# Antibody Fv variants against Acinetobacter populi valine--tRNA ligase

The target is valine--tRNA ligase from Acinetobacter populi, possibly a single domain of it.

Target sequence: MRTNSISIRLIPKAELGRLQKDLNKIQKQHDQITTKLSNEGFVAKAPAAVVEGKKAKLAEFADQLAKIKANMEQIAAL

Starting Fv, numbered sequentially along each chain: VH: EVQLVESGGGLVQPGGSLRLSCAASGFTLKYWEIHWVRQAPGKGLEWVASIGPLGGTTSYADSVKGRFTISADTSKNTAYLQMNSLRAEDTAVYYCAREDDYDSDYDDTPGFDYWGQGTLVTVSS VL: DIQMTQSPSSLSASVGDRVTITCRASQSINNRLAWYQQKPGSAPSLLIYSASTLESGVPSRFSGSRSGTDFTLTISSLQPEDFATYYCQQSSYTPPWTFGQGTKVEIK

Predicted starting complex, target first:
């Protein structure tokens, strides 16, 4: 490719690396909340607002994970 | 995608008032702890105030108690710092930052993982 | 209130040097300490939380450790992008969540 420079080829690889780090962080946060909400003792005893807040955070993390994965797939297909 | 954007800074006379805004995007602000941190020109970081999730506990540094009020408007996904009776020593760049709520089961004490770029408040005669 | 005594206030170092910055808490804070990096004109960024856990995306040359109320940030081999001011912050059980005074790392 005549206009292909090393920086053009490396930019998608560097961005995939950054996205993987973000994915790892958000996956950890997601899994911590999933574990907490699976604990029947916590769900039964905690104030309803606290449980609702964790469910909302879980939904937001799940959405972020889906978006990062889709972006990584799109970049990988280039 | 997570962003915090401060606004409302400016020049104000001693004794005056100013309201700072911290607009959040990419997350639902009311489920996070929000902090205000300030930095006077050429100086270090000073914690100012915090508001807990779901309009929970508010806390203030002694230097601002009774003069500053932190609040949040969930419909606008925005936190505020109302600053009254301003003094020259309140001159600083004001940052907002988010923190996850503490979870004792993991003994994990998160830091402030996202910060805004700050808004300058100058209190001068 | 818990005071954080950070030292040194400034240091000069060359690329490749091992750099050590310390914070001492005035009372026990367990592992409830974070380290931040701040470059001129920018907001602080989180490096380390819970005394020794690296934030996502932070290079492995950064490390944190604890001995009692003494906390250490180490940069094993200083890089050009590491010239910045570093702050510790305690987040123990009650506010205020105090910062150390900062350590400016300058090029020699």

All structures and binding effects described here are computed, not measured, and may be mistaken.

## VL CDR2 and VH CDR2 and CDR3

The first variant carries VL S56E, in CDR2. The starting design cannot be placed reliably on the target, so no contacts can be assigned to the serine. The mutation is computed to be favorable, and this variant becomes the parent sequence. The complex now has a defined pose, with VL Glu56 hydrogen-bonding to target Asn24 and lying against both Asn24 and Lys25. A longer, acidic side chain plausibly suits this lysine-rich helix.

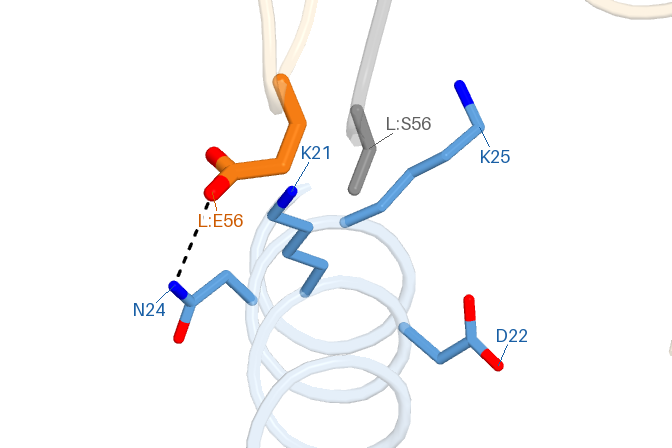
VL S56E with target Lys21, Asp22, Asn24 and Lys25; in the close-ups, the old side chain is gray, the new one orange and target residues blue. Only one of the repeated predictions is pictured each time, with dashes for its possible hydrogen bonds; the discussion ignores those that don't recur across predictions.

VH Y106F + D108E alters CDR3, where Tyr106 rests on target Lys36, Asn39 and Phe42, and Asp108 has no lasting contact. The predicted effect is neutral, and the parent sequence stays. VH Phe106 lies on target Thr35 instead, VH Glu108 hydrogen-bonds to target Gln32, and VH Asp103 gains packing and a salt bridge with target Lys36. The loop appears to trade one set of contacts for another of similar value.

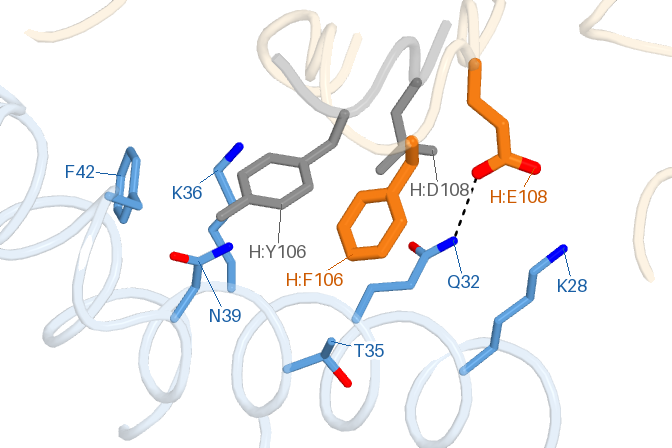
VH Y106F + D108E with target Lys28, Gln32, Thr35, Lys36, Asn39 and Phe42.

Aromatic residues replace acidic ones in VH D100W + VL E56Y. VH Asp100, in CDR3, forms a salt bridge with target Lys57, while VL Glu56 engages target Asn24 and Lys25. The variant scores far below the parent sequence and has no reliable pose. Exchanging carboxylates for bulky rings beside lysines probably costs both charge pairing and fit, though the share of each mutation is unknown.

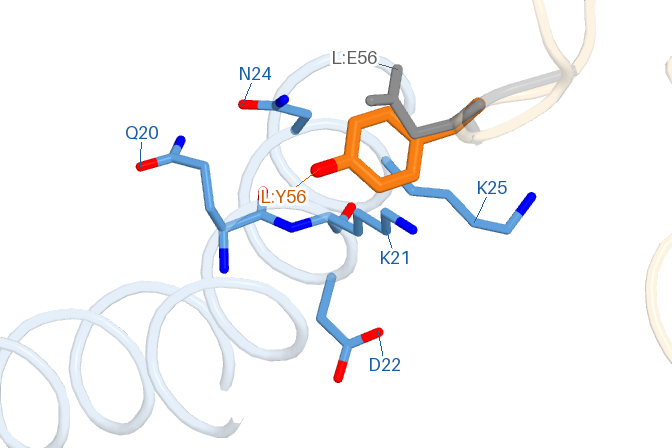
VL E56Y, with the variant laid onto the earlier design's pose, beside target Gln20, Lys21, Asp22, Asn24 and Lys25.

VH G55E adds a side chain in CDR2 at a glycine that makes no steady contact. By the score, it is level with the parent sequence and is not retained. The glutamate also finds no partner, which likely explains its lack of effect.

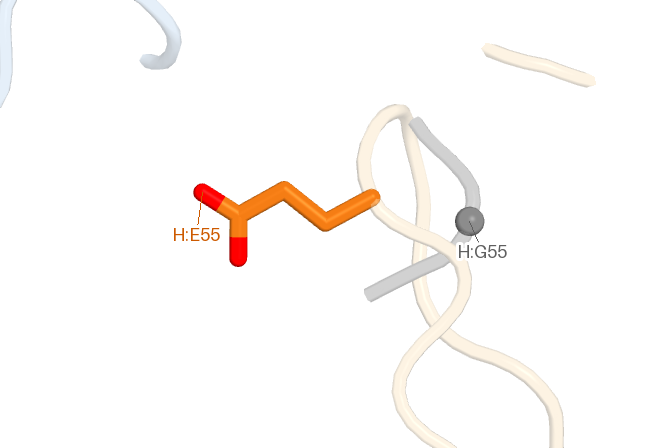
VH G55E, with no target residue near enough to be drawn.

VH D101Q changes a CDR3 aspartate that forms salt bridges with target Lys54 and Lys57. Here the predicted effect is negative. The glutamine only grazes target Val50, Lys54 and Lys57, and VH Tyr106 loses its packing on target Phe42. The longer amide seems to give up the ionic contacts without making well-placed hydrogen bonds in return.

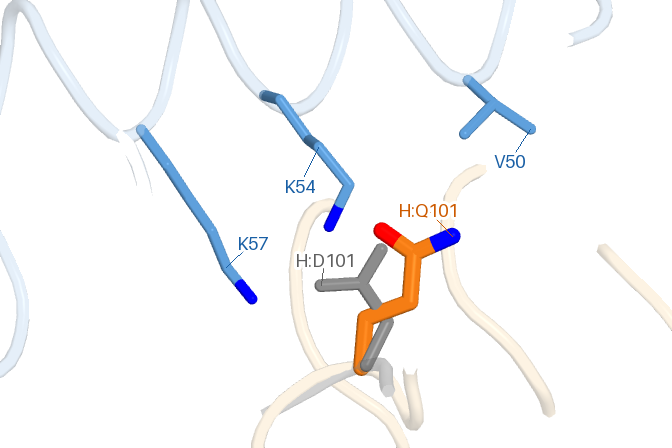
VH D101Q with target Val50, Lys54 and Lys57.

## VH CDR1 and the flanks of CDR3

In VH G26L + D100N + Y114T, each of the original residues touches the target. Gly26, in CDR1, hydrogen-bonds through its backbone to target Gln64; in CDR3, Asp100 pairs with target Lys57 and Tyr114 rests on target Lys25. The combination is inferior by the score, and its placement is uncertain. Loss of the charge or of the ring could be responsible, but neither can be separated from the change in CDR1.

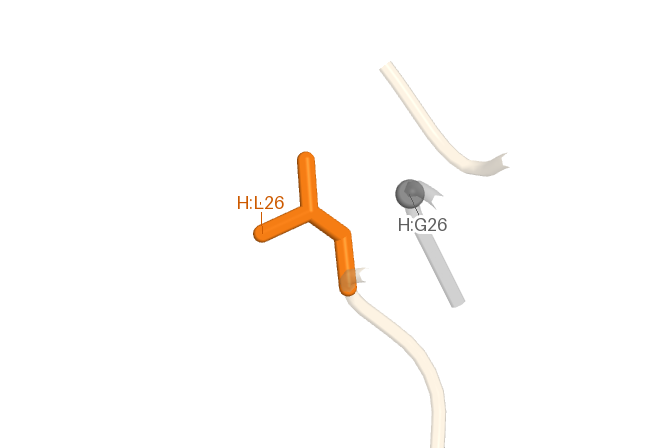
VH G26L, with no target residue within drawing range.

VH P110A replaces a CDR3 proline that has no persistent contact with the target. The variant scores about the same as the parent sequence, which is kept. The alanine makes no steady contact either, and although VH Tyr106 no longer lies on target Lys36, the loop seems to tolerate losing the proline's rigidity.

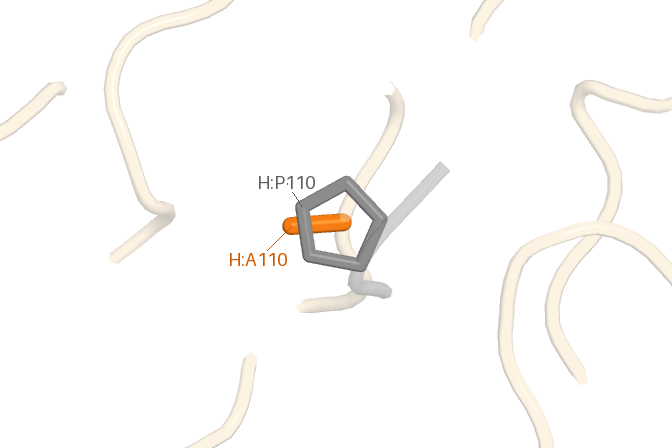
VH P110A, with no target residue close enough to show.

VH F27Q + R98S changes Phe27 in CDR1, which only brushes target Glu60, and Arg98 at the base of CDR3, which sits near the like charge of target Lys25. The pair is computed to be strongly unfavorable and gives no dependable pose. The original contacts do not explain this. Phenylalanine at this position often supports CDR1 from within an antibody, so a disturbed loop is one possibility.

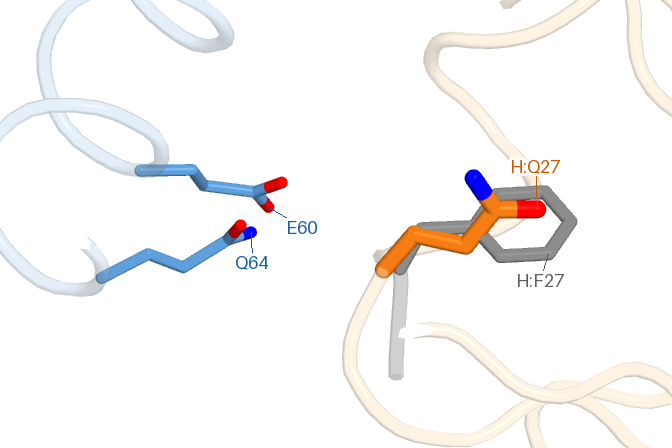
VH F27Q with target Glu60 and Gln64.

## VH CDR2 and the periphery of the site

VH G52Y + Y102F introduces a ring in CDR2 and removes a hydroxyl in CDR3, at positions that have no steady target contact. This variant scores above the parent sequence and replaces it. Neither new residue makes a lasting contact, so direct interactions do not account for the gain. An effect on loop shape is conceivable, but it cannot be assigned to either mutation.

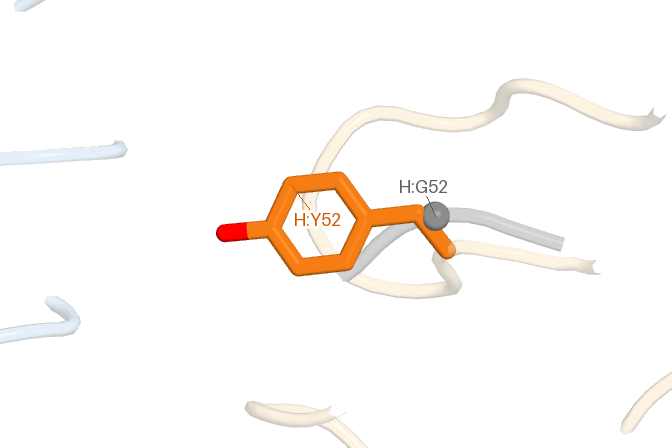
VH G52Y, with no target residue near enough to be drawn.

Next along CDR2, VH P53A removes a proline that does not stably touch the target. The predicted effect is negligible, and the proline is kept. The alanine likewise has no partner, suggesting that this position has little bearing on the modelled interface.

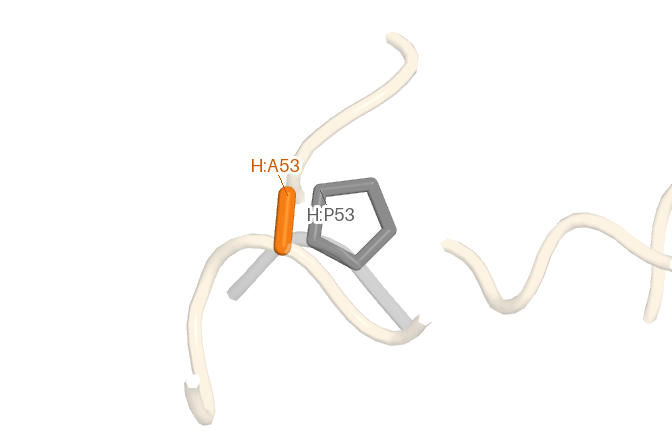
VH P53A, with no target residue within drawing range.

VH D107Y + VL E55D alters salt-bridging residues on both chains: VH Asp107, in CDR3, pairs with target Lys36, and VL Glu55, in CDR2, with target Lys25. The variant is markedly inferior by the score. VL Asp55 still reaches target Lys25, whereas VH Tyr107 has no steady contact. VH Tyr106 gains a hydrogen bond to target Asn39, and VH Arg98 is no longer close to target Lys25. These apparent benefits may be outweighed by leaving target Lys36 without its acidic partner, although the shorter VL side chain could also contribute.

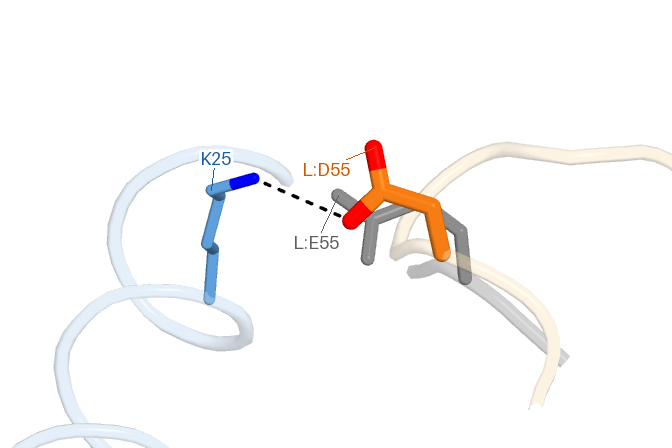
VL E55D with target Lys25.

VH G26I places a branched side chain at the CDR1 glycine whose backbone bonds to target Gln64. It is computed to be neutral and is not carried forward. The hydrogen bond survives, as a main-chain contact can, while VH Glu1 comes near the like charge of target Asp22. Tolerance of isoleucine hints that bulk at this position was not the main problem in VH G26L + D100N + Y114T.

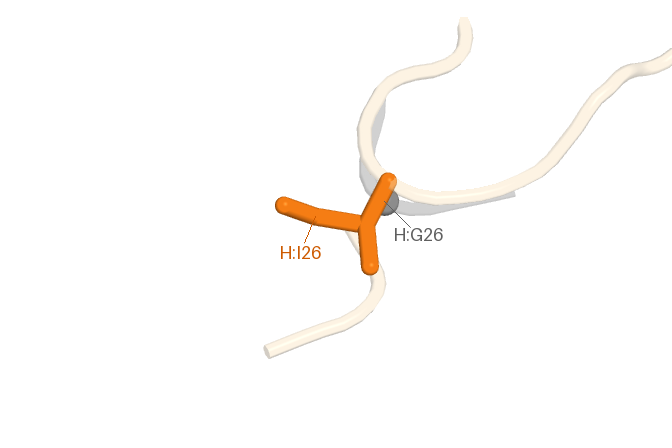
VH G26I, with no target residue close enough to show.

## The center of VH CDR3 and its neighboring loops

VH R98N + D101N + D103Y removes charges along CDR3. In the parent sequence, Arg98 lies near target Lys25, Asp101 pairs with target Lys54 and Lys57, and Asp103 rests on target Phe42. The predicted effect is positive, and the variant becomes the parent sequence.

VH Asn98 has no steady contact, which ends the like-charge approach. VH Asn101 hydrogen-bonds to target Lys57 and the backbone of target Val50, and it both packs against target Lys54 and bonds to it through its own backbone. VH Tyr103 covers target Lys45 and the loop residues Ala46 and Pro47. Elsewhere, VH Tyr31 gains packing on target Glu60, and VH Tyr52 now lies on target Ala49 and bonds to its backbone. The hydrogen bonds from VH Gly26 to target Gln64 and VL Tyr49 to target Lys28 are lost, as is the packing of VH Asp113 on target Lys25.

Asparagine keeps the length of aspartate and can also donate hydrogen bonds, which may explain why it fits where glutamine fared poorly. The gain nevertheless belongs to the mutations as a group.

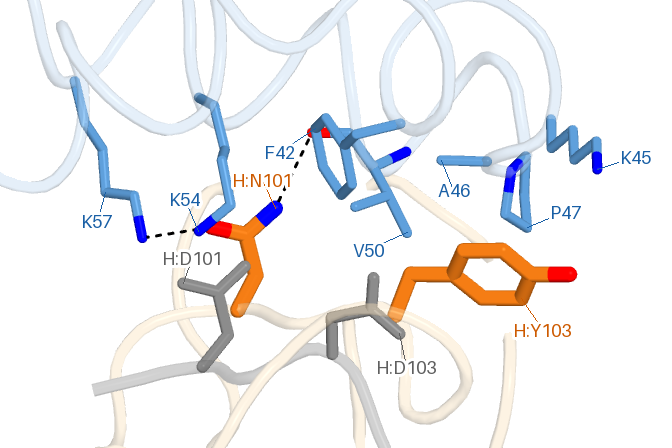
VH D101N + D103Y with target Phe42, Lys45, Ala46, Pro47, Val50, Lys54 and Lys57.

VH Y103G removes the ring that covers target Lys45, Ala46 and Pro47. On its own, this mutation is computed to be highly unfavorable. The glycine makes no steady contact, and VH Asn101 loses its hydrogen bonds to target Val50 and Lys57. The tyrosine thus appears both to supply packing and to hold the neighboring part of the loop in position.

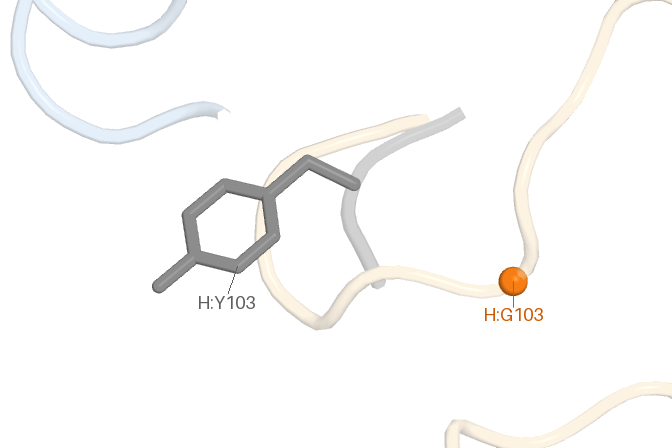
VH Y103G, with the old binder laid onto the new pose and no target residue near enough to be drawn.

VH D107W substitutes a large ring for the aspartate paired with target Lys36. The variant scores on a par with the parent sequence, which remains in place. The tryptophan has no lasting contact and VH Tyr106 loses its packing on target Lys45, but VH Asp108 takes over the salt bridge to target Lys36. This exchange may explain the tolerance, since no such replacement appears in VH D107Y + VL E55D.

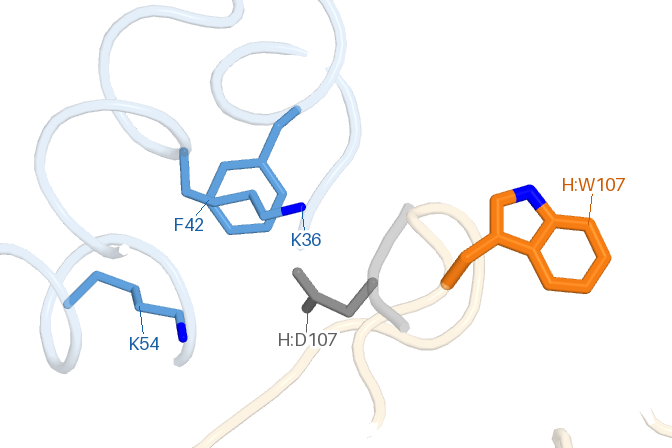
VH D107W with target Lys36, Phe42 and Lys54.

In VH G55E + Y103D, acids replace Gly55, which now lightly touches target Ala49, and Tyr103, which lies on target Lys45, Ala46 and Pro47. The predicted effect is strongly negative, and no pose can be trusted. Loss of the ring is a likely cause, in keeping with VH Y103G. The glutamate may contribute too, because its earlier neutral result came when the position was clear of the target.

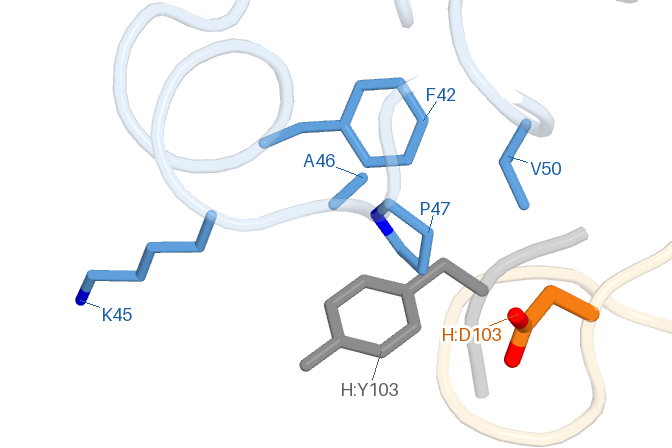
VH Y103D with target Phe42, Lys45, Ala46, Pro47 and Val50.

VH Y103D + D107Y swaps the tyrosine that packs around target Pro47 with the aspartate that pairs with target Lys36. It scores below the parent sequence. VH Asp103 packs on target Lys36 and Phe42 and takes up the Lys36 salt bridge, while VH Tyr107 finds no steady partner. VL Tyr49 regains its bond to target Lys28, but VH Asn101 loses its hydrogen bonds to target Val50 and Lys54, and VH Tyr106 leaves target Lys45. Preserving the charge pair apparently does not make up for moving the ring.

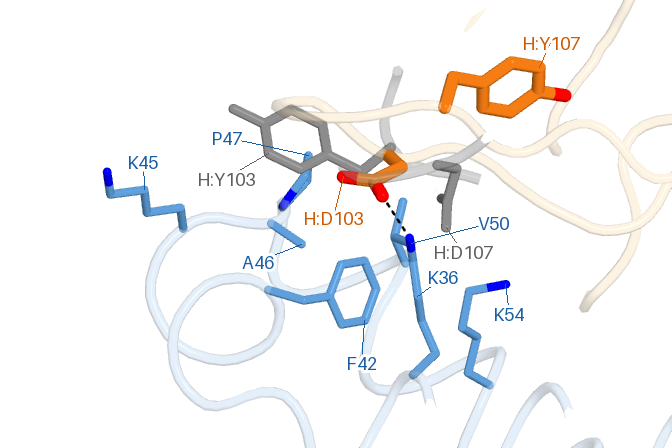
VH Y103D + D107Y with target Lys36, Phe42, Lys45, Ala46, Pro47, Val50 and Lys54.

VH Y31W enlarges a CDR1 ring that lies on target Gly53, Ala56, Lys57 and Glu60, at a residue whose backbone also bonds to Lys57. The mutation is greatly inferior by the score, and the complex loses its defined pose. Target Gly53 and Ala56 probably leave a shallow patch on the helix that accommodates tyrosine but not the broader indole.

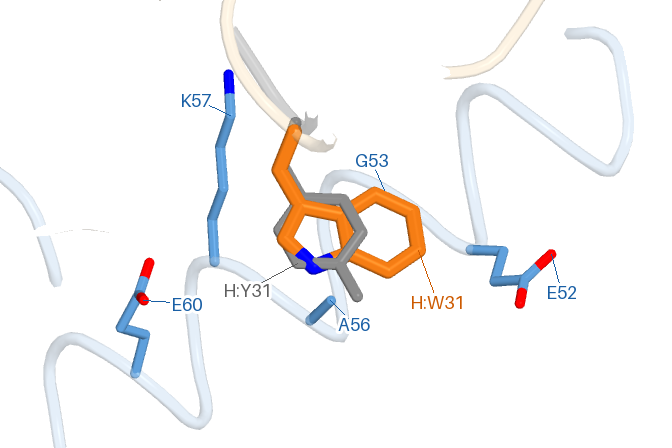
VH Y31W with target Glu52, Gly53, Ala56, Lys57 and Glu60.

## The assembled interface

The best design carries VL S56E and VH G52Y + R98N + D101N + Y102F + D103Y. It scores far above the starting design, and its interface is predicted with confidence.

Final sequence: VH: EVQLVESGGGLVQPGGSLRLSCAASGFTLKYWEIHWVRQAPGKGLEWVASIYPLGGTTSYADSVKGRFTISADTSKNTAYLQMNSLRAEDTAVYYCANEDNFYSDYDDTPGFDYWGQGTLVTVSS VL: DIQMTQSPSSLSASVGDRVTITCRASQSINNRLAWYQQKPGSAPSLLIYSASTLEEGVPSRFSGSRSGTDFTLTISSLQPEDFATYYCQQSSYTPPWTFGQGTKVEIK

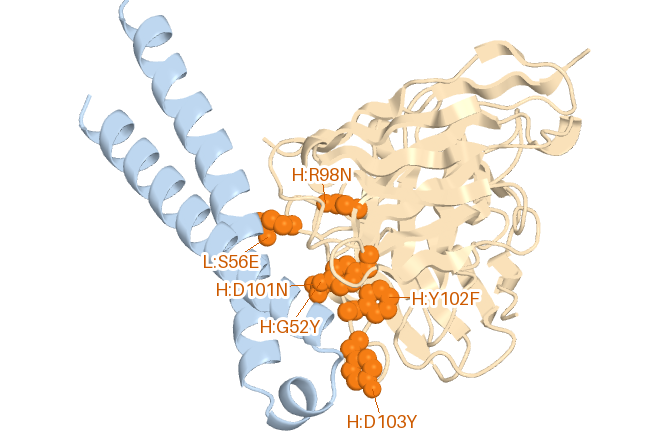
The whole final complex, with the target pale blue, the binder pale orange and side chains that differ from the start shown as orange spheres.

The predictions favor a binder that meets this target's lysines with acidic residues and covers the surfaces between them with well-fitted rings. The clearest preferences are for tyrosine at VH 103, over target Lys45, Ala46 and Pro47, and at VH 31, over the helix from Gly53 to Glu60. Further packing comes from VH Tyr106 on target Gly41, Phe42 and Lys45, VH Tyr52 and Leu54 around target Ala49, VH Trp32 on target Lys57 and Phe61, and VH Tyr114 on target Lys25.

Among the polar contacts, VH Asp100 pairs with target Lys54 and Lys57, beside a short hydrogen-bonding side chain at VH 101. Target Lys25 is met by VH Asp113 and VL Glu55, with the favored VL Glu56 packed alongside. Target Lys36 appears to want an acidic partner, supplied by VH Asp107 but replaceable by a neighbor. Hydrogen bonds from VH Thr28 to target Glu60, VH Asp113 to target Gln29, VL Tyr49 to target Gln32 and the VL Leu54 backbone to target Lys28 complete the edges.

The predictions argue against removing the ring at VH 103, enlarging it to tryptophan at VH 31, or using glutamine at VH 101. With less certainty, because the mutations came in combinations, they also discourage replacing VH Asp100 or Phe27 and leaving target Lys36 unpaired.